Mutational analysis of a nanobody designed against a DNA starvation/stationary phase protection protein

Target, a DNA starvation/stationary phase protection protein from the Terrabacteria group (possibly one domain of it): MKQTELMNKYVADLAVLNVKFHNLHWNVVGENFETVHVYIEKLYDDLFLKFDEVAERIKMLGEFPKASLASYLELTTIEELDNKDYAIEETFKILQVELKTLKQMAHDIRLLADDNDDFVTVALMEDHIGAYDKEIWFIKQTLK

Starting binder, a 112-residue nanobody: EVQLVESGGGLVQAGGSLRLSCVASGINSSIGNMAWYRQPPGNERDWVATIYSRGTIYADSVKGRFTVSRDNAKNTLYLQMNSLEPEDTATYYCWDYSGGIWGQGTLVTVSS

Computed backbone of the complex, before any changes:
């Protein structure tokens, strides 16, 4: 797969996860609700910044990023959630799965970018991977 | 930690098929998103395919010939390789990004 094709899937995943994490932000239930509610907000705000960064990088590479909800749903590797209550532990497990998905996507893009001598994209993906590793670690400690 | 064991490699004639398996085990042995990589003799490791919750992404060199599938009950990832070519000769590795560990791999040799 070409680098920018994979980067467009990453843009789509970040866009869809904005909605998916909002679903969890609204619908999480349990004793630690307020803390988890605020934590999820931090996550989707951070992902929204990354969404813009990746789309702009596609532009800098001379291509048009996908920019419609229809294209995001077509390209995304993310499964959406039902609109219902989610328990605290279940919510953290879903968050962890999706952060690992984003880490995998960033890693695969990094490999293609390195092969293309696109070191700016390599650096961007390494920054994203580091951020995802930190959150995956936080969730792992929480689920113990 | 996740442990990954690849199998199913061997010698096959060009145009033939093989099915590779990757069994995941360990403390947190649930299969998440996983990938196949290969290392041709004397070359760097190349990405082959990644399986996600929705869909699978393939390198252009294998698209249409290789298919990834999984059996979650067995914690096993599969790579069905069809229409094999001599350039597919490599040691094949599976990868679980969350585990960060490579197995020993399984050698596929495609003769002309």
């Amino acid at each position: 797969m070409k680098q920018t094709e994979l980067m467009n899937k990453y843009v789509a995943d970040l866009a869809v996860l904005n909605v998916k994490f909002h679903n969890l932000h609204w619908n999480v239930v349990g004793e630690n609700f307020e803390t988890v509610h605020v934590y999820i907000e931090k996550l989707y705000d951070d992902l929204f910044l990354k969404f813009d960064e990746v789309a702009e990088r596609i532009k800098m590479l001379g291509e048009f990023p996908k920019a419609s909800l229809a294209s995001y749903l077509e390209l995304t590797t993310i499964e959406e959630l039902d609109n219902k209550d989610y328990a605290i532990e279940e919510t953290f497990k879903i968050l962890q799965v999706e952060l690992k998905t984003l880490k995998q996507m960033a890693h695969d893009i990094r490999l293609l970018a390195d092969d293309n001598d696109d070191f700016v994209t390599v650096a961007l993906m390494e920054d994203h991977i580091g951020a995802y590793d930190k959150e995956i670690w936080f969730i792992k400690q929480t689920l113990k | 930690e996740v442990q990954l064991v690849e199998s199913g490699g061997g010698l096959v004639q060009a145009g033939g098929s093989l099915r590779l398996s990757c069994v995941a085990s360990g403390i947190n042995s649930s299969i998440g998103n996983m990938a196949w990589y290969r290392q041709p003799p004397g070359n760097e490791r190349d990405w082959v395919a990644t399986i996600y919750s929705r869909g699978t992404i393939y390198a252009d060199s294998v698209k249409g010939r290789f298919t990834v599938s999984r059996d979650n009950a067995k914690n096993t990832l599969y790579l069905q390789m069809n229409s094999l070519e001599p350039e597919d000769t490599a040691t094949y590795y599976c990868w679980d990004y969350s585990g960060g560990i490579w197995g020993q791999g399984t050698l596929v040799t495609v003769s002309s």

The site was largely helical, spanning target V97 to L112 and bordered by the target's N-terminus and its T76 to E79 loop. All structures were generated computationally, and binding effects were predicted from those models rather than measured. Numbering is sequential along each chain and follows no antibody scheme. Throughout, mutated residues belong to the binder and their contact partners to the target.

1. The first mutant changed R to Y at position 54 and I to V at 57, both in CDR2. R54 had hydrogen-bonded to the backbone of target L73, T76 and T77 and rested against T77, I78 and E79; I57 had touched M1, L6 and K9. Predicted binding deteriorated relative to the starting design, which was kept. No reliable binding geometry emerged to show which mutation was responsible.

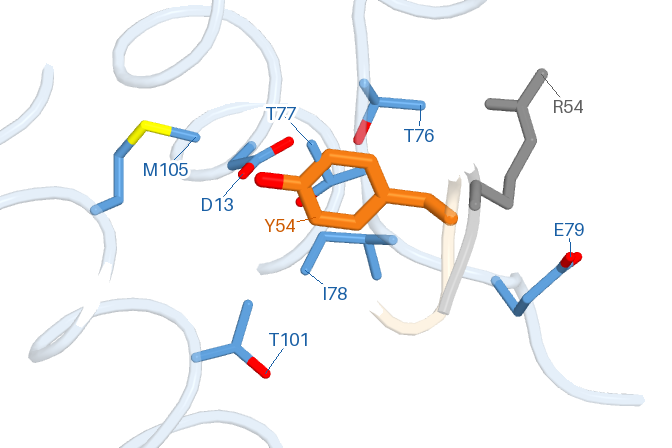
R to Y at position 54, overlaid on the earlier pose, with the old side chain gray, the new one orange and target residues, including T76 to E79, blue. Throughout, dashed lines are the polar contacts of just the one model drawn; the text follows the consensus of the predictions, so the two can differ.

2. Y to H at position 52 was paired with I to A at 57. Y52, in CDR2, had lain against target T77, T101, Q104 and M105 and hydrogen-bonded to D108, while I57 had met the N-terminal residues. This mutant was a weaker predicted binder than the starting design and could not be placed with confidence. Both replacements were smaller, so lost packing was a plausible cause.

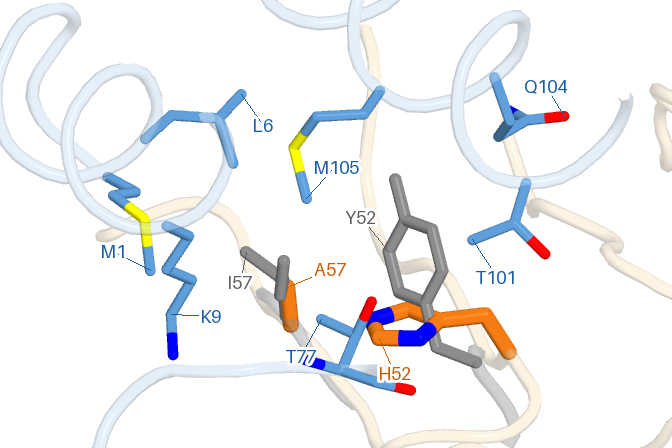
Y to H at position 52 and I to A at 57, overlaid on the earlier pose near target M1, L6, T101 and M105.

3. This mutant combined Y to P at position 52, R to K at 54, I to Q at 57 and Y to G at 97. The CDR2 residues had contacted the target's helix, loop and N-terminus, and Y97 in CDR3 had covered K103, Q104 and H107. The modelled hold on the target loosened relative to the start. The pose was uncertain, though removing two aromatic rings may have cost contact area.

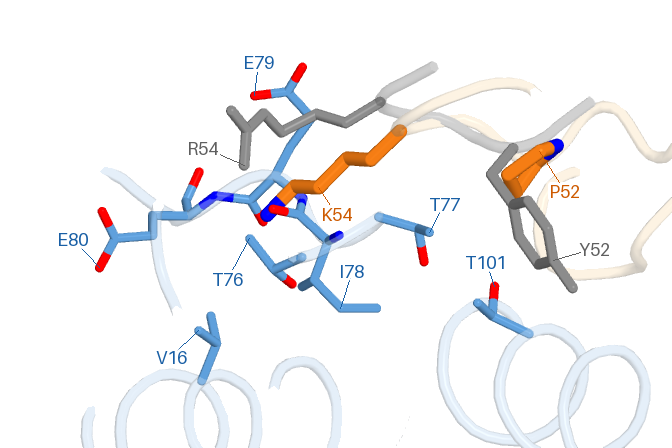
R to K at position 54 and Y to P at 52, overlaid on the earlier pose near target T77, E79 and T101.

4. Y to S at position 52 and Y to F at 97 replaced the two tyrosines touching target Q104. The mutant was predicted to bind less readily than the starting design, which again stood. No dependable pose was found. Serine probably could not match the reach of Y52, but the missing hydroxyl at 97 could also have mattered.

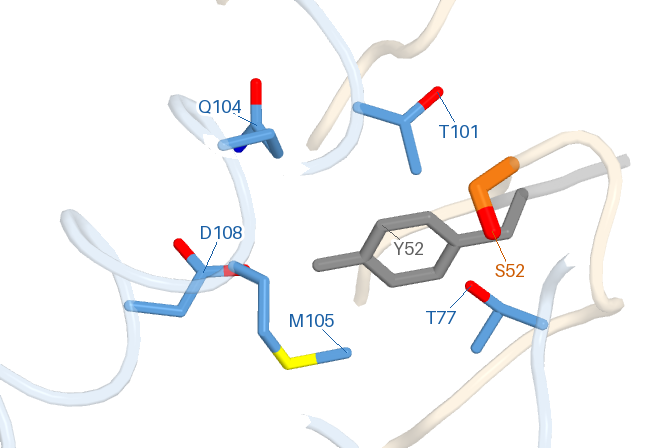
Y to S at position 52, overlaid on the earlier pose near target Q104, M105 and D108.

5. N to P at position 33, in CDR1, accompanied S to D at 98, in CDR3. N33 had touched and hydrogen-bonded to target T101, and S98 had leaned on K100. Together the mutations greatly improved predicted affinity, making this the best design so far. P33 fitted against K100, T101 and Q104, while D98 formed salt bridges with K100 and K103. The added packing and charge pairing presumably outweighed any repulsion between D98 and nearby target D133, although neither mutation was tested alone.

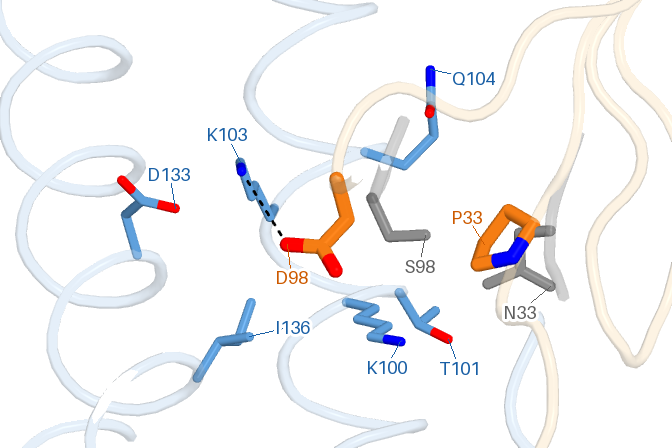
S to D at position 98 and N to P at 33, with target K100, T101, K103, Q104 and D133.

6. On that background, G became N at position 32 (CDR1) and S became R at 53 (CDR2). G32 had only grazed target K100, and S53 had grazed T77 and E79. Computed affinity improved, and both mutations were carried forward. N32 remained peripheral, but R53 made a salt bridge with E98 and a hydrogen bond to T101, which may have helped despite the nearby positive charge of K20. Elsewhere, binder W47 and W95 gained contact with target L111 and H107 respectively, and binder R54 lost contact with I78.

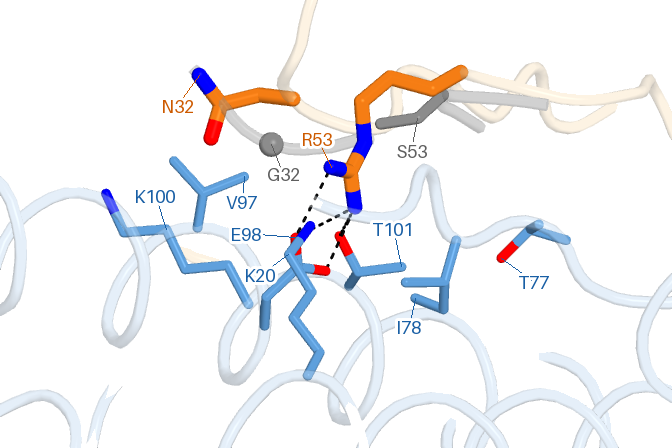
S to R at position 53 and G to N at 32, with target K20, V97, E98 and T101.

7. Next came T to N at position 50, Y to Q at 52, I to Y at 57 and D to Y at 98. The first three residues, all in CDR2, had converged on target D108, and D98 had paired with K100 and K103. Predicted binding deteriorated sharply against the best design so far. No trustworthy complex resulted, but losing the salt bridges and disturbing the fit around D108 were both plausible causes.

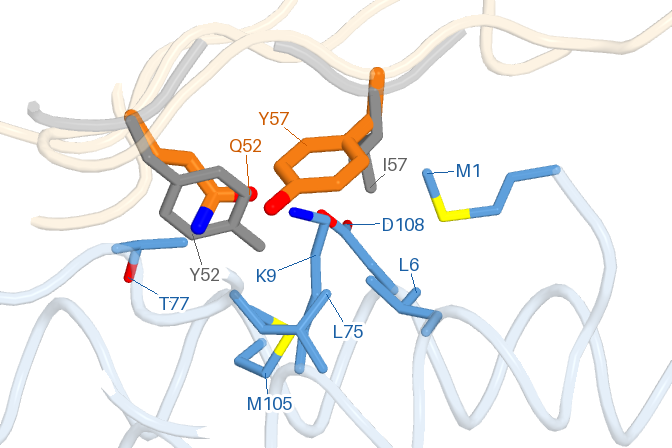
Y to Q at position 52 and I to Y at 57, overlaid on the earlier pose near target L6, K9, M105 and D108.

8. I to L at position 31, in CDR1, was combined with R to K at 54. I31 had touched target V97, and R54 had hydrogen-bonded to the backbone of L73 and T76. The mutant was comparable in predicted binding to the best design so far and was not adopted. L31 still met V97, and K54 stayed against T77 and E79 without the hydrogen bonds, suggesting that those bonds added little.

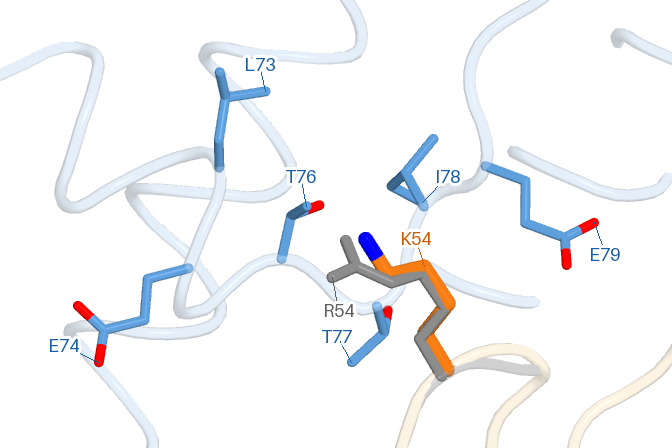
R to K at position 54, with target L73, T76, T77 and E79.

9. This mutant carried N to V at position 32, T to L at 50, R to K at 53 and Y to R at 97. N32 had brushed target V97 and K100, T50 had bonded to D108, R53 had engaged E98 and T101, and Y97 had covered K103, Q104 and H107. The expected grip was much looser than that of the best design so far. The pose was unresolved, but leucine lacked the hydroxyl suited to D108, and R97 may have been repelled by K103.

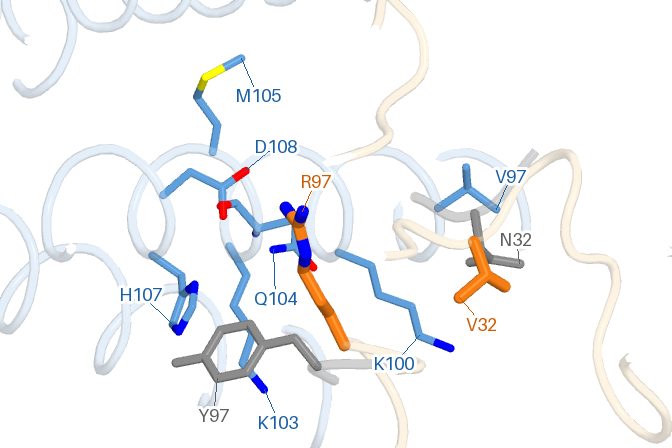
Y to R at position 97 and N to V at 32, overlaid on the earlier pose near target V97, K100, K103 and H107.

10. N to D at position 28 was paired with R to K at 54. N28, in CDR1, had no persistent target contact, whereas R54 had bonded to the backbone of L73 and T76. The mutant was predicted to bind about as readily as the best design so far, which was retained. D28 also found no lasting partner and K54 kept T77 and E79, consistent with tolerance at both positions.

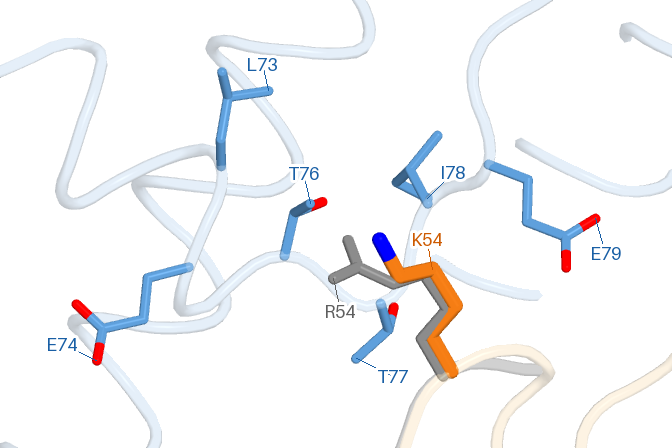
R to K at position 54, beside target L73 and T76 to E79.

11. N to D at position 28 was then combined with I to V at 57. N28 had lain outside the interface, while I57 had touched target M1, L6, K9 and D108. The pair lowered predicted affinity relative to the best design so far. V57 no longer reached D108, and binder Y52 and R53 lost their hydrogen bonds to the target's M105 backbone and T101 respectively. New framework contacts, from binder Y37 to H107 and L111 and from binder W47 to D108, apparently did not compensate. Since D28 had been tolerated in mutant 10, the shorter valine was the likelier cause.

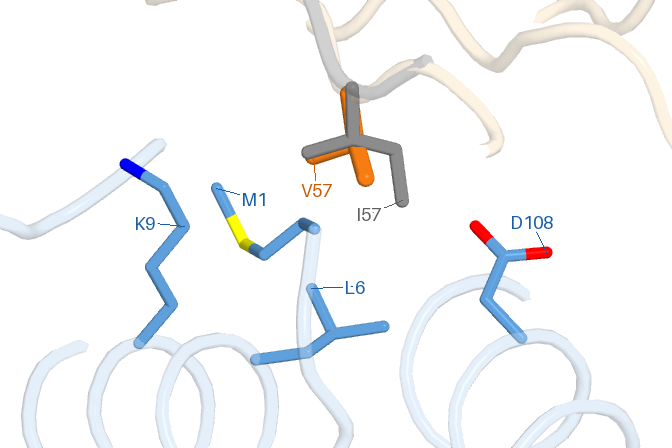
I to V at position 57, with target M1, L6, K9 and D108.

12. The mutations here were N to Y at position 32, R to K at 54, T to A at 56 and I to V at 57. N32 had skimmed target V97 and K100, R54 had held the loop, T56 in CDR2 had no stable partner, and I57 had spanned M1, L6, K9 and D108. Computed affinity fell below that of the best design so far. Y32 packed against V97 and K100 and hydrogen-bonded to Q96, K54 lost the backbone bonds, and A56 grazed M1. V57 lost K9 and D108, again suggesting, without proving, that valine was too short.

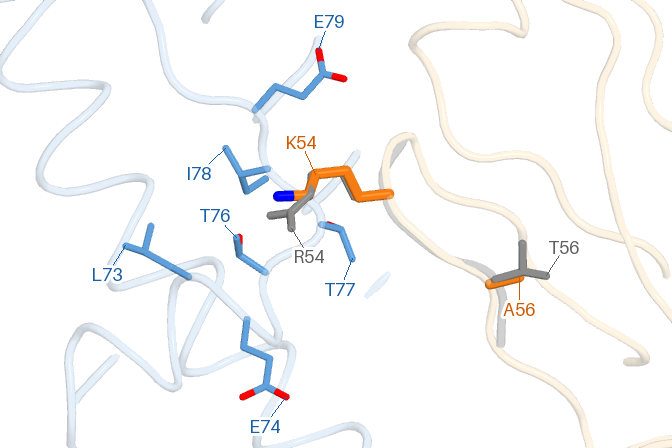
R to K at position 54 and T to A at 56, with target L73 and T76 to E79.

13. Y to V at position 52 and I to G at 57 altered two neighbours of target D108, which had also touched M105 and L6 respectively. Predicted binding deteriorated severely against the best design so far, and no convincing pose was obtained. As in mutant 2, shrinking both side chains probably left this surface poorly filled.

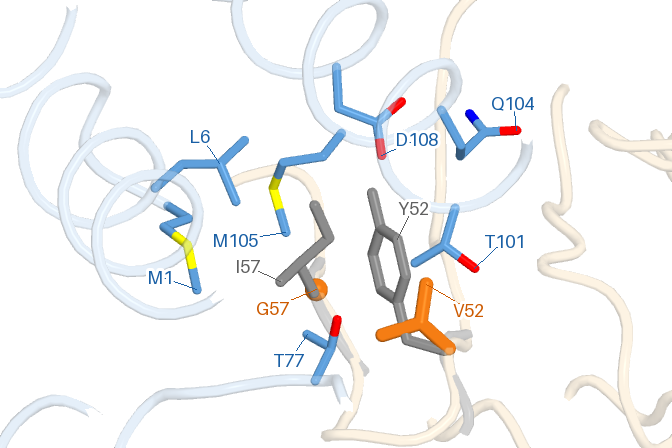
Y to V at position 52 and I to G at 57, overlaid on the earlier pose near target M1, L6, M105 and D108.

14. I to L at position 31 and R to K at 54 were joined by M to I at 34 (CDR1) and G to S at 99 (CDR3). I31 had touched target V97 and R54 the loop, while M34 and G99 had made no lasting contact. This mutant was a stronger predicted binder and became the best design so far. L31 and K54 behaved as in mutant 8, where they had made little difference, which pointed to I34, S99 or the combination. Neither I34 nor S99 steadily touched the target, so the contacts did not explain the gain.

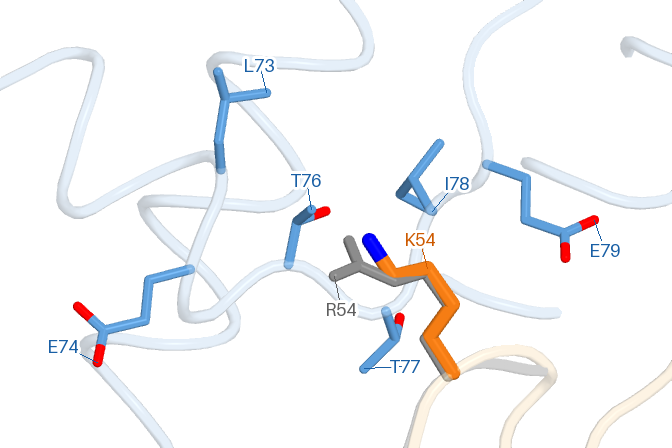
R to K at position 54, near target L73, E74, T77 and E79.

15. CDR2 then received T to F at position 50, R to L at 53, K to N at 54 and I to K at 57. T50 had bonded to target D108, R53 had paired with E98, K54 had touched T77 and E79, and I57 had met M1, L6, K9 and D108. The modelled hold loosened greatly against the best design so far, and the mutant could not be reliably positioned. Possible causes included the lost salt bridge, crowding at position 50 and a positive charge near target K9.

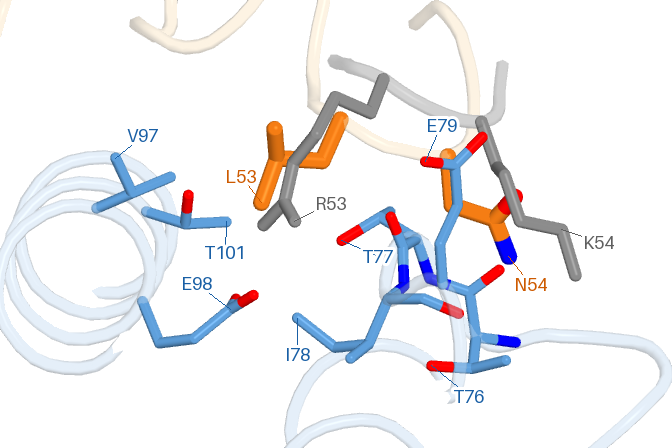
R to L at position 53 and K to N at 54, overlaid on the earlier pose near target T77, E79, E98 and T101.

Mutant 14 was the best overall, with a confidently modelled interface and far better predicted binding than the start. It had acquired L31, N32, P33, I34, R53, K54, D98 and S99.

Final sequence: EVQLVESGGGLVQAGGSLRLSCVASGINSSLNPIAWYRQPPGNERDWVATIYRKGTIYADSVKGRFTVSRDNAKNTLYLQMNSLEPEDTATYYCWDYDSGIWGQGTLVTVSS

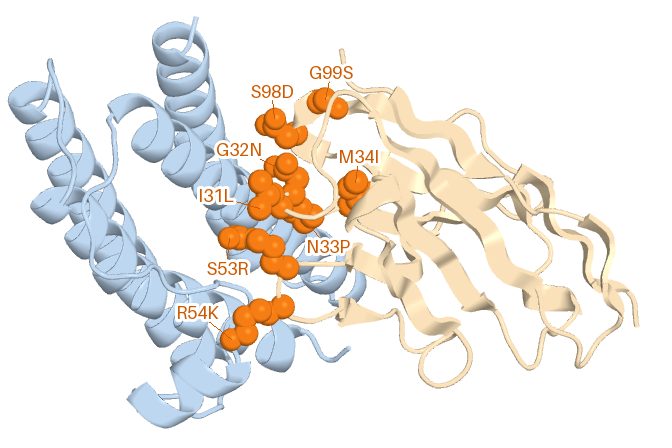
The whole final complex, with the target pale blue, the binder pale orange and side chains that differ from the start as orange spheres.

The predictions favored an interface centred on CDR2: a small hydroxyl side chain at binder position 50 and tyrosine at 52, both bonding to target D108, and isoleucine at 57 reaching from the target's N-terminus to D108. Along the target helix they favored proline at 33, tyrosine at 97 and complementary charges, with arginine at 53 facing E98 and aspartate at 98 facing K100 and K103. Position 31 accepted isoleucine or leucine, and 54 arginine or lysine. Because mutations always came in groups, these preferences remained inferences. The changes to avoid appeared to be shortening the side chains at 52 or 57, replacing Y97, putting a bulky hydrophobic residue at 50, and removing the charge at 53 or 98.